Reshaping a nanobody against a putative restriction endonuclease

The starting design was a 123-residue nanobody modelled against a putative restriction endonuclease domain-containing protein from Bacillales. Every structure and every effect on binding described here was computed, not measured.

Target sequence: MSSKKNKVTEELHPYDYQEERYELIEGIRYEMQAAPMIRHQQLVTYFWKCFEDLCAPEGLVLTAPIDVKFDEENEFQPDVVYITNENLHIVTEKKIIGAPDIIIEILSPSTSYNDKIRKKRVYERFGVKEYWIVDPVHLYVDQLVLTDKKYLLANTYGYMDVVRSELLSCIKIDLETIFSKLLVFDKD

Starting design: QVQLQESGGGLVQAGSSLRLACAATGSDLSSFDFGWYRQAPGKQRGMVAIIYDDGSTHYADSVKGRFTISRDNAKNTVYLQMNSLKPEDTATYYCHAFRLPRSPSSGGPSNYWGQGTQVTVSS

Residues are numbered sequentially along each chain, not by an antibody scheme. In the binder's CDR2 loop, Tyr52, Asp54 and Ser56 hydrogen-bonded to target His138, while His58 lay against target Tyr140. CDR3 stretched from target Tyr159 and Met160 across Leu139 to Val184. The framework joined in too, with binder Tyr37 and Trp113 resting on target Met160.

1. The first variant combined p.His96Val, p.Leu100Asn, p.Pro101Lys and p.Asn111Leu. His96 had touched target Tyr159 and Met160, Leu100 target Leu139 and Val184, and Pro101 only the edge of Val184. Asn111 had met target Met160 and hydrogen-bonded to Glu176. The resulting complex was predicted to be far looser than with the starting design, which remained the baseline. No reliable binding arrangement emerged, perhaps because both nonpolar packing and a hydrogen bond had been disturbed.

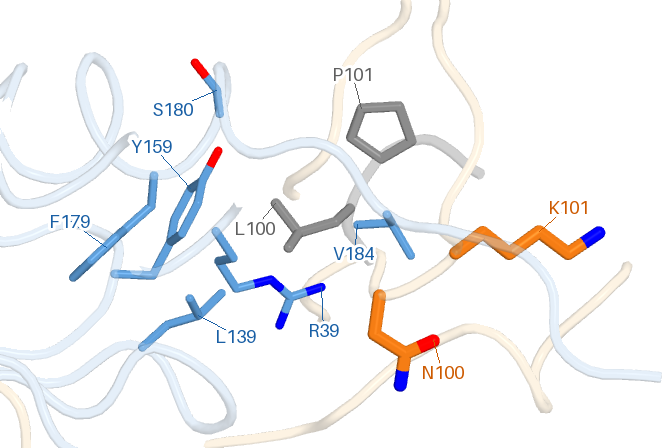
Changes p.Leu100Asn and p.Pro101Lys are overlaid on the earlier pose, with old side chains gray, new ones orange and target residues, including Leu139 and Val184, blue. Each close-up shows one of several predicted models, with close polar atoms joined by dashes; the discussion ignores those that don't recur across predictions.

2. The changes p.Tyr52Arg and p.Ser56Arg replaced hydrogen-bond partners of target His138, against which Tyr52 also rested. Introduced into the binder, they gave a much poorer predicted affinity and were dropped. The nanobody could not be placed with confidence. Long, positively charged side chains may fit badly around this histidine.

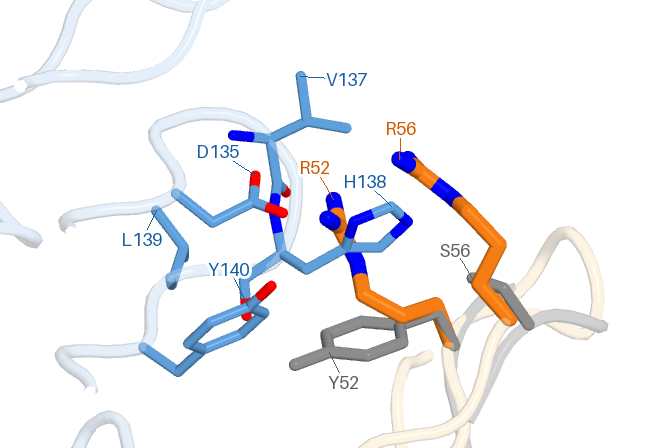
Changes p.Tyr52Arg and p.Ser56Arg are superimposed on the earlier pose near target His138 and Tyr140.

3. Next came p.His58Asn and p.Pro101Ala. His58 had contacted target Tyr140 and Thr156 and hydrogen-bonded to Asp142, while Pro101 grazed target Val184. Engineered into the baseline, the pair tightened predicted binding and was carried forward. Asn58 kept only the Tyr140 contact, and binder Asp61 left target Leu153. However, Ala101 formed a backbone-to-backbone hydrogen bond with Val184, and binder Arg102 gained a salt bridge to target Asp186. Replacing proline frees a backbone NH and may have let the loop settle, though neither change was tested alone.

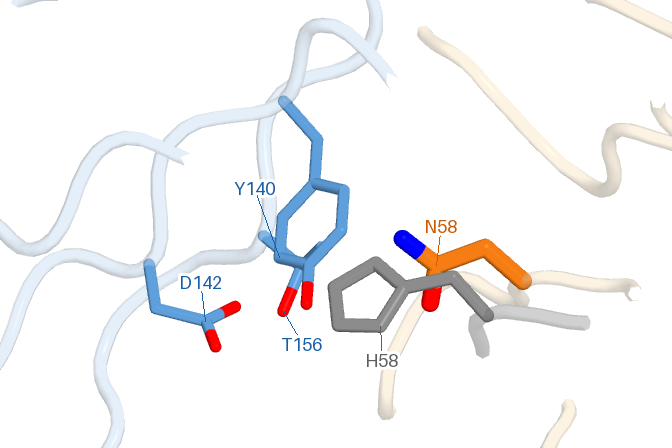
The change p.His58Asn is shown with target Tyr140, Asp142 and Thr156.

4. This variant carried p.Asp54Tyr, p.Ser56His, p.Phe98Lys and p.Arg102Trp. Asp54 and Ser56 had hydrogen-bonded to target His138, Phe98 had leaned on target Tyr159, and Arg102 had paired with target Asp186. The modelled complex was far looser than the baseline's, and the set was discarded. With no dependable pose, the cause stayed uncertain, but putting a charged lysine into an aromatic contact was a plausible contributor.

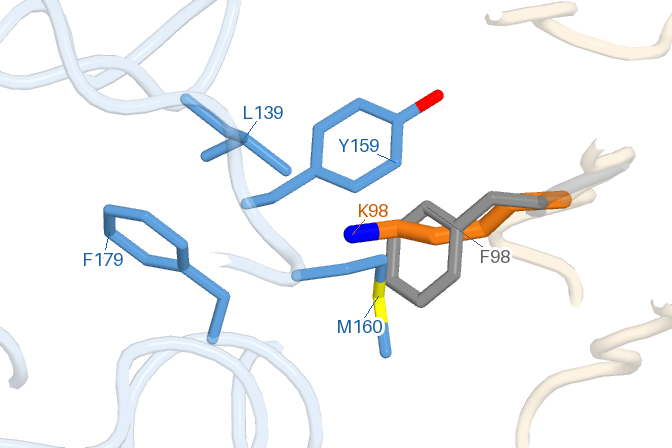
The change p.Phe98Lys is overlaid on the earlier pose among target Leu139, Tyr159, Met160 and Phe179.

5. The single change p.Tyr52Gln replaced the tyrosine that lay against target His138 and hydrogen-bonded to its backbone. Predicted affinity was severely compromised, so tyrosine stayed. No convincing pose remained, and here one change was responsible. Glutamine can form hydrogen bonds too, which suggested that the site needed tyrosine's flat ring, the reach of its hydroxyl, or both.

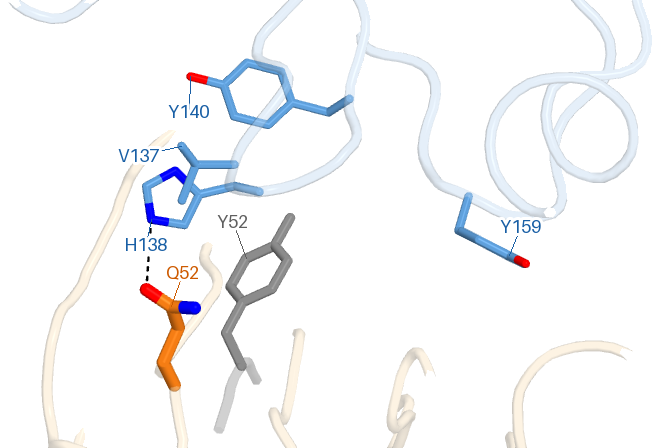
The change p.Tyr52Gln appears beside target His138, Tyr140 and Tyr159.

6. The pair p.Ile50Leu and p.Arg102Tyr altered an isoleucine touching target Tyr159 and the arginine paired with target Asp186. Built into the baseline, it greatly loosened computed binding and was not kept. The binder's position became uncertain, leaving no contacts to explain why. Leucine branches differently from isoleucine and could have upset the packing, but the new tyrosine could also have been responsible.

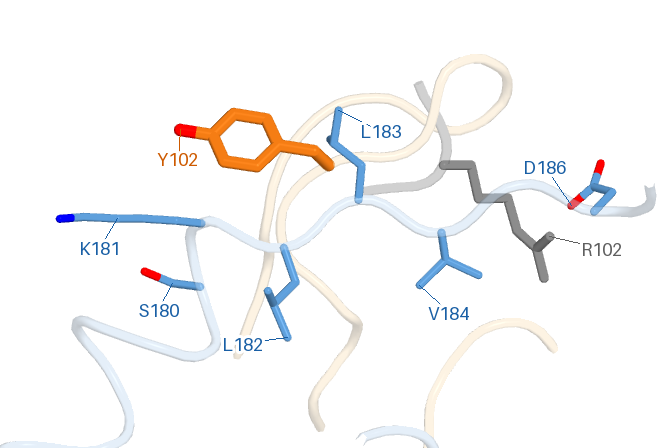
The change p.Arg102Tyr is laid over the earlier pose near target Val184 and Asp186.

7. With p.Tyr52Arg and p.Phe98Tyr, the rings resting on target His138 and Tyr159, respectively, were both changed. The complex was expected to be much looser, and the baseline stood. No trustworthy pose was found. Losing Tyr52 may have been enough, as in variant 5, so little could be concluded about the extra hydroxyl at position 98.

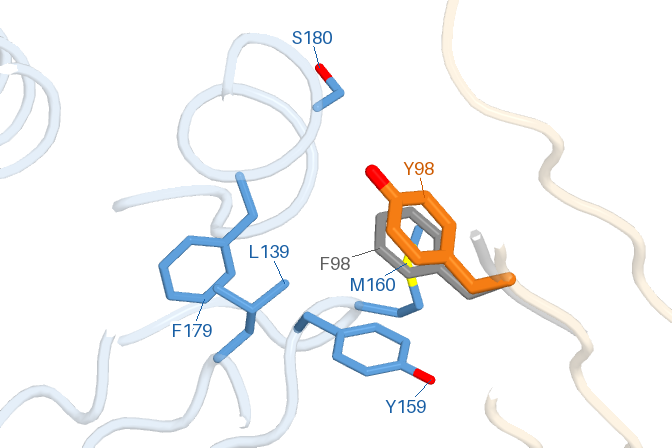
The change p.Phe98Tyr is superimposed on the earlier pose with target Leu139, Tyr159 and Phe179.

8. Within CDR3, p.His96Val, p.Phe98Tyr, p.Ala101Asp and p.Arg102Asn came together. His96 and Phe98 had shared target Tyr159, with His96 also reaching Met160, while Ala101 and Arg102 had bonded to target Val184 and Asp186. Introduced together, they sharply reduced predicted affinity and were set aside. The pose was unresolved. As in variant 1, a small valine at position 96 may have left a gap, although its effect was not isolated.

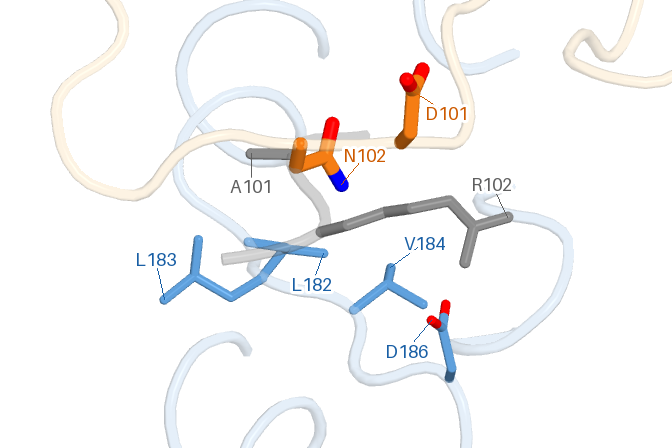
Changes p.Ala101Asp and p.Arg102Asn are overlaid on the earlier pose beside target Val184 and Asp186.

9. The changes p.Ala101Ser and p.Arg102His again replaced the residues bonded to the target's Val184 backbone and Asp186 side chain. In the baseline, they loosened modelled binding by a wide margin and were dropped. Ser101 only brushed Val184, His102 only brushed Val184 and Asp186, and binder Asp61 returned to target Leu153. The loop seemed to have eased away, but these contacts alone did not explain so large a loss.

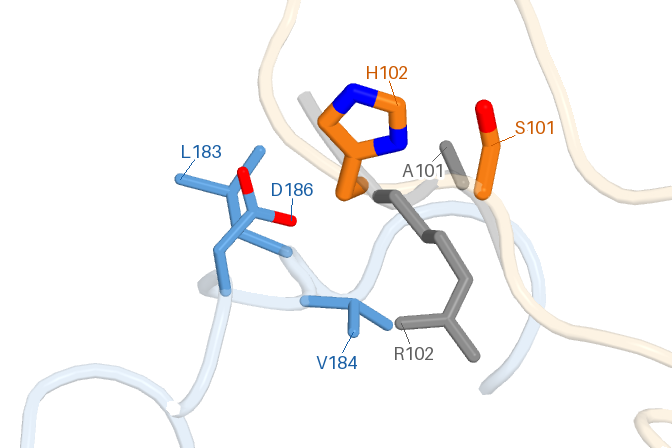
Changes p.Ala101Ser and p.Arg102His are shown with target Leu183, Val184 and Asp186.

10. On its own, p.Asn58Ile replaced the asparagine lying against target Tyr140. The complex was predicted to be tighter, and this variant became the baseline. Ile58 touched the same tyrosine, so the gain probably came from the quality of the contact. A branched hydrocarbon can cover an aromatic ring without the cost of stripping water from an amide.

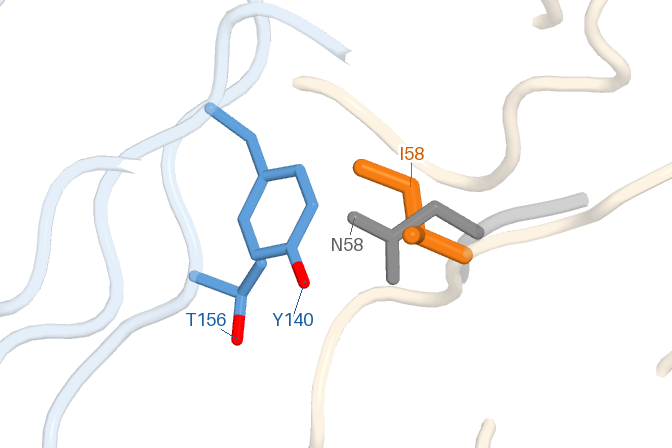
The change p.Asn58Ile appears next to target Tyr140 and Thr156.

11. This variant joined p.Tyr52Met to p.Asn111Tyr. Tyr52 had held target His138, and Asn111 had hydrogen-bonded to target Glu176. The pair gave a far weaker computed affinity, and neither change was retained. No reliable placement emerged. Methionine offers nonpolar bulk but no ring or hydroxyl, which fitted the apparent need for tyrosine, though the larger residue at position 111 may also have hurt.

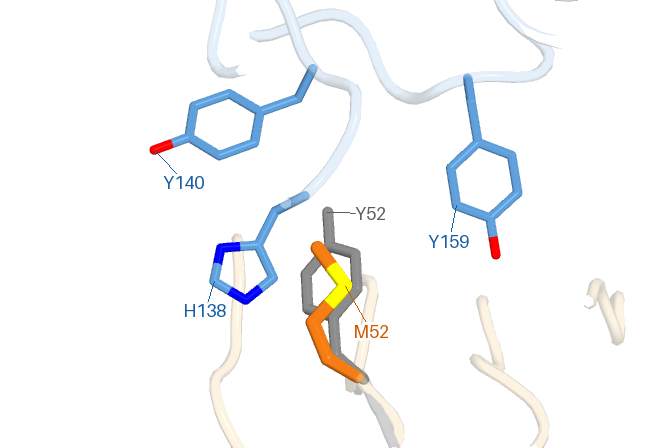
The change p.Tyr52Met is laid over the earlier pose near target His138, Tyr140 and Tyr159.

12. The changes p.Asp54Glu and p.Arg102Ser altered a hydrogen-bond partner of target His138 and the salt-bridge partner of target Asp186. Engineered into the baseline, they left predicted binding about the same and were not adopted. Glu54 still bonded to His138, while Ser102 merely skimmed target Val184, Phe185 and Asp186. Unless the two effects cancelled, the longer acid was tolerated and the salt bridge was dispensable.

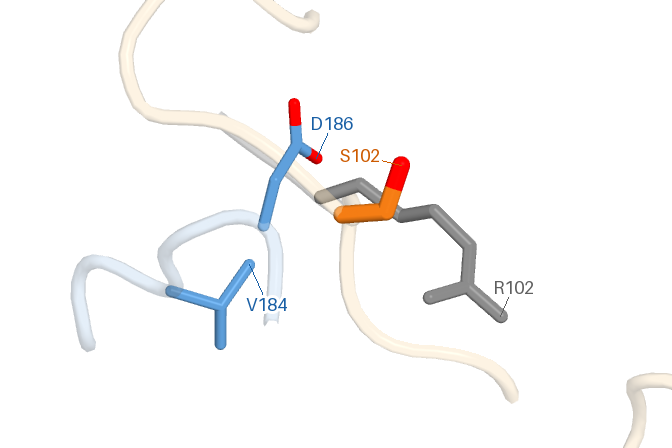
The change p.Arg102Ser is shown beside target Val184 and Asp186.

13. Here p.Asp33Asn and p.Tyr52Lys accompanied two reversions, p.Ile58His and p.Ala101Pro. The outgoing residues had touched target Tyr159, His138, Tyr140 and, by now only faintly, Val184, respectively. The predicted complex was far looser, so the baseline was unchanged. The pose was too uncertain to interpret, but giving up both Tyr52 and Ile58 was a likely cause.

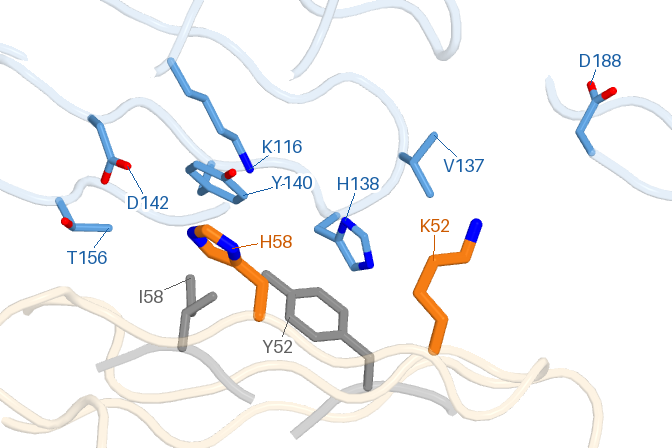
Changes p.Tyr52Lys and p.Ile58His appear with target His138, Tyr140, Asp142 and Thr156.

14. Another variant combined p.Ile50Trp, p.Tyr59Glu, p.His96Arg and p.Pro109Tyr. Ile50 had met target Tyr159, and His96 both Tyr159 and Met160. Tyr59 had grazed target Thr156, and Pro109 had rested on target Ser180. In the binder, the set gave a much lower expected affinity and was rejected. No credible pose was obtained. Three of the replacements were bulkier, so crowding was a possible explanation.

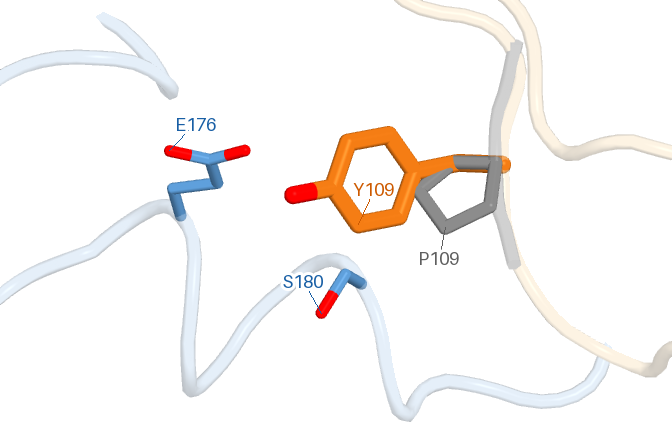
The change p.Pro109Tyr is overlaid on the earlier pose near target Glu176 and Ser180.

15. The changes p.Asp33His, p.Thr57Ile, p.Arg102Thr and p.Ser110Tyr spanned all three CDRs. Asp33 had touched target Tyr159 and Arg102 had paired with target Asp186, while Thr57 and Ser110 had no lasting target contact. Added to the baseline, they tightened predicted binding and were kept. None of the new residues touched the target consistently. Elsewhere, binder Ser56 settled against target His138, and binder Leu100 reached target Tyr159 as binder Ile50 and His96 left it. The benefit may have been indirect, and the contacts did not reveal which change supplied it.

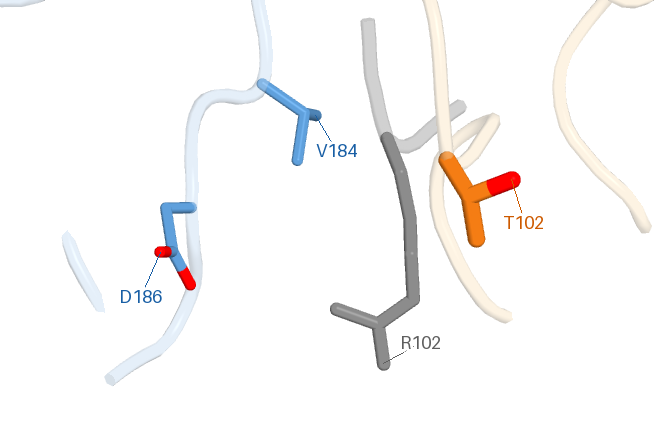
The change p.Arg102Thr is shown with target Val184 and Asp186.

Variant 15 was the best design overall, predicted to bind far better than the start and with a confidently modelled interface. Relative to the start, it carried p.Asp33His, p.Thr57Ile, p.His58Ile, p.Pro101Ala, p.Arg102Thr and p.Ser110Tyr.

Final design: QVQLQESGGGLVQAGSSLRLACAATGSDLSSFHFGWYRQAPGKQRGMVAIIYDDGSIIYADSVKGRFTISRDNAKNTVYLQMNSLKPEDTATYYCHAFRLATSPSSGGPYNYWGQGTQVTVSS

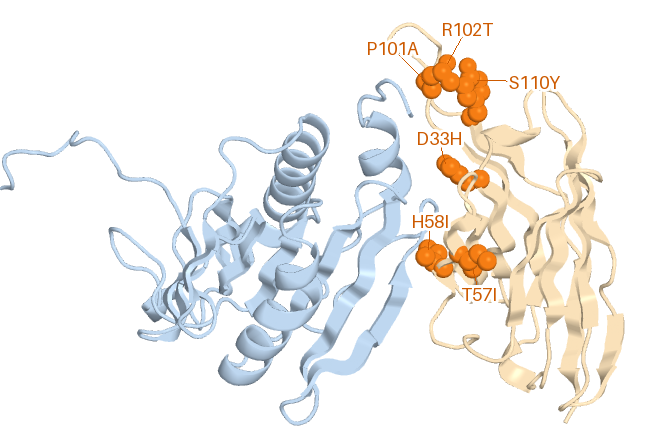
The whole final complex shows the target in pale blue, the binder in pale orange and side chains differing from the start as orange spheres.

For this target, the predictions favored a binder with tyrosine at position 52, supplying a ring and a hydrogen bond to target His138, and nonpolar isoleucine at 58 against target Tyr140. These preferences had the most direct support, from single changes. An acid at 54 and a small hydrogen-bonding serine at 56 completed the hold on His138. The best model also covered target Met160 with binder Tyr37, His96 and Trp113, and target Tyr159 with hydrophobic Phe98 and Leu100, while binder Asn111 and Gln44 hydrogen-bonded to target Glu176 and Arg164, respectively. Alanine served at 101, and position 102 did not need a salt bridge. The predictions argued most clearly against replacing Tyr52. More tentatively, since the changes came in groups, they disfavored charged residues at 96 or 98, a polar one at 100, altered shape at 50 and the loss of Asn111.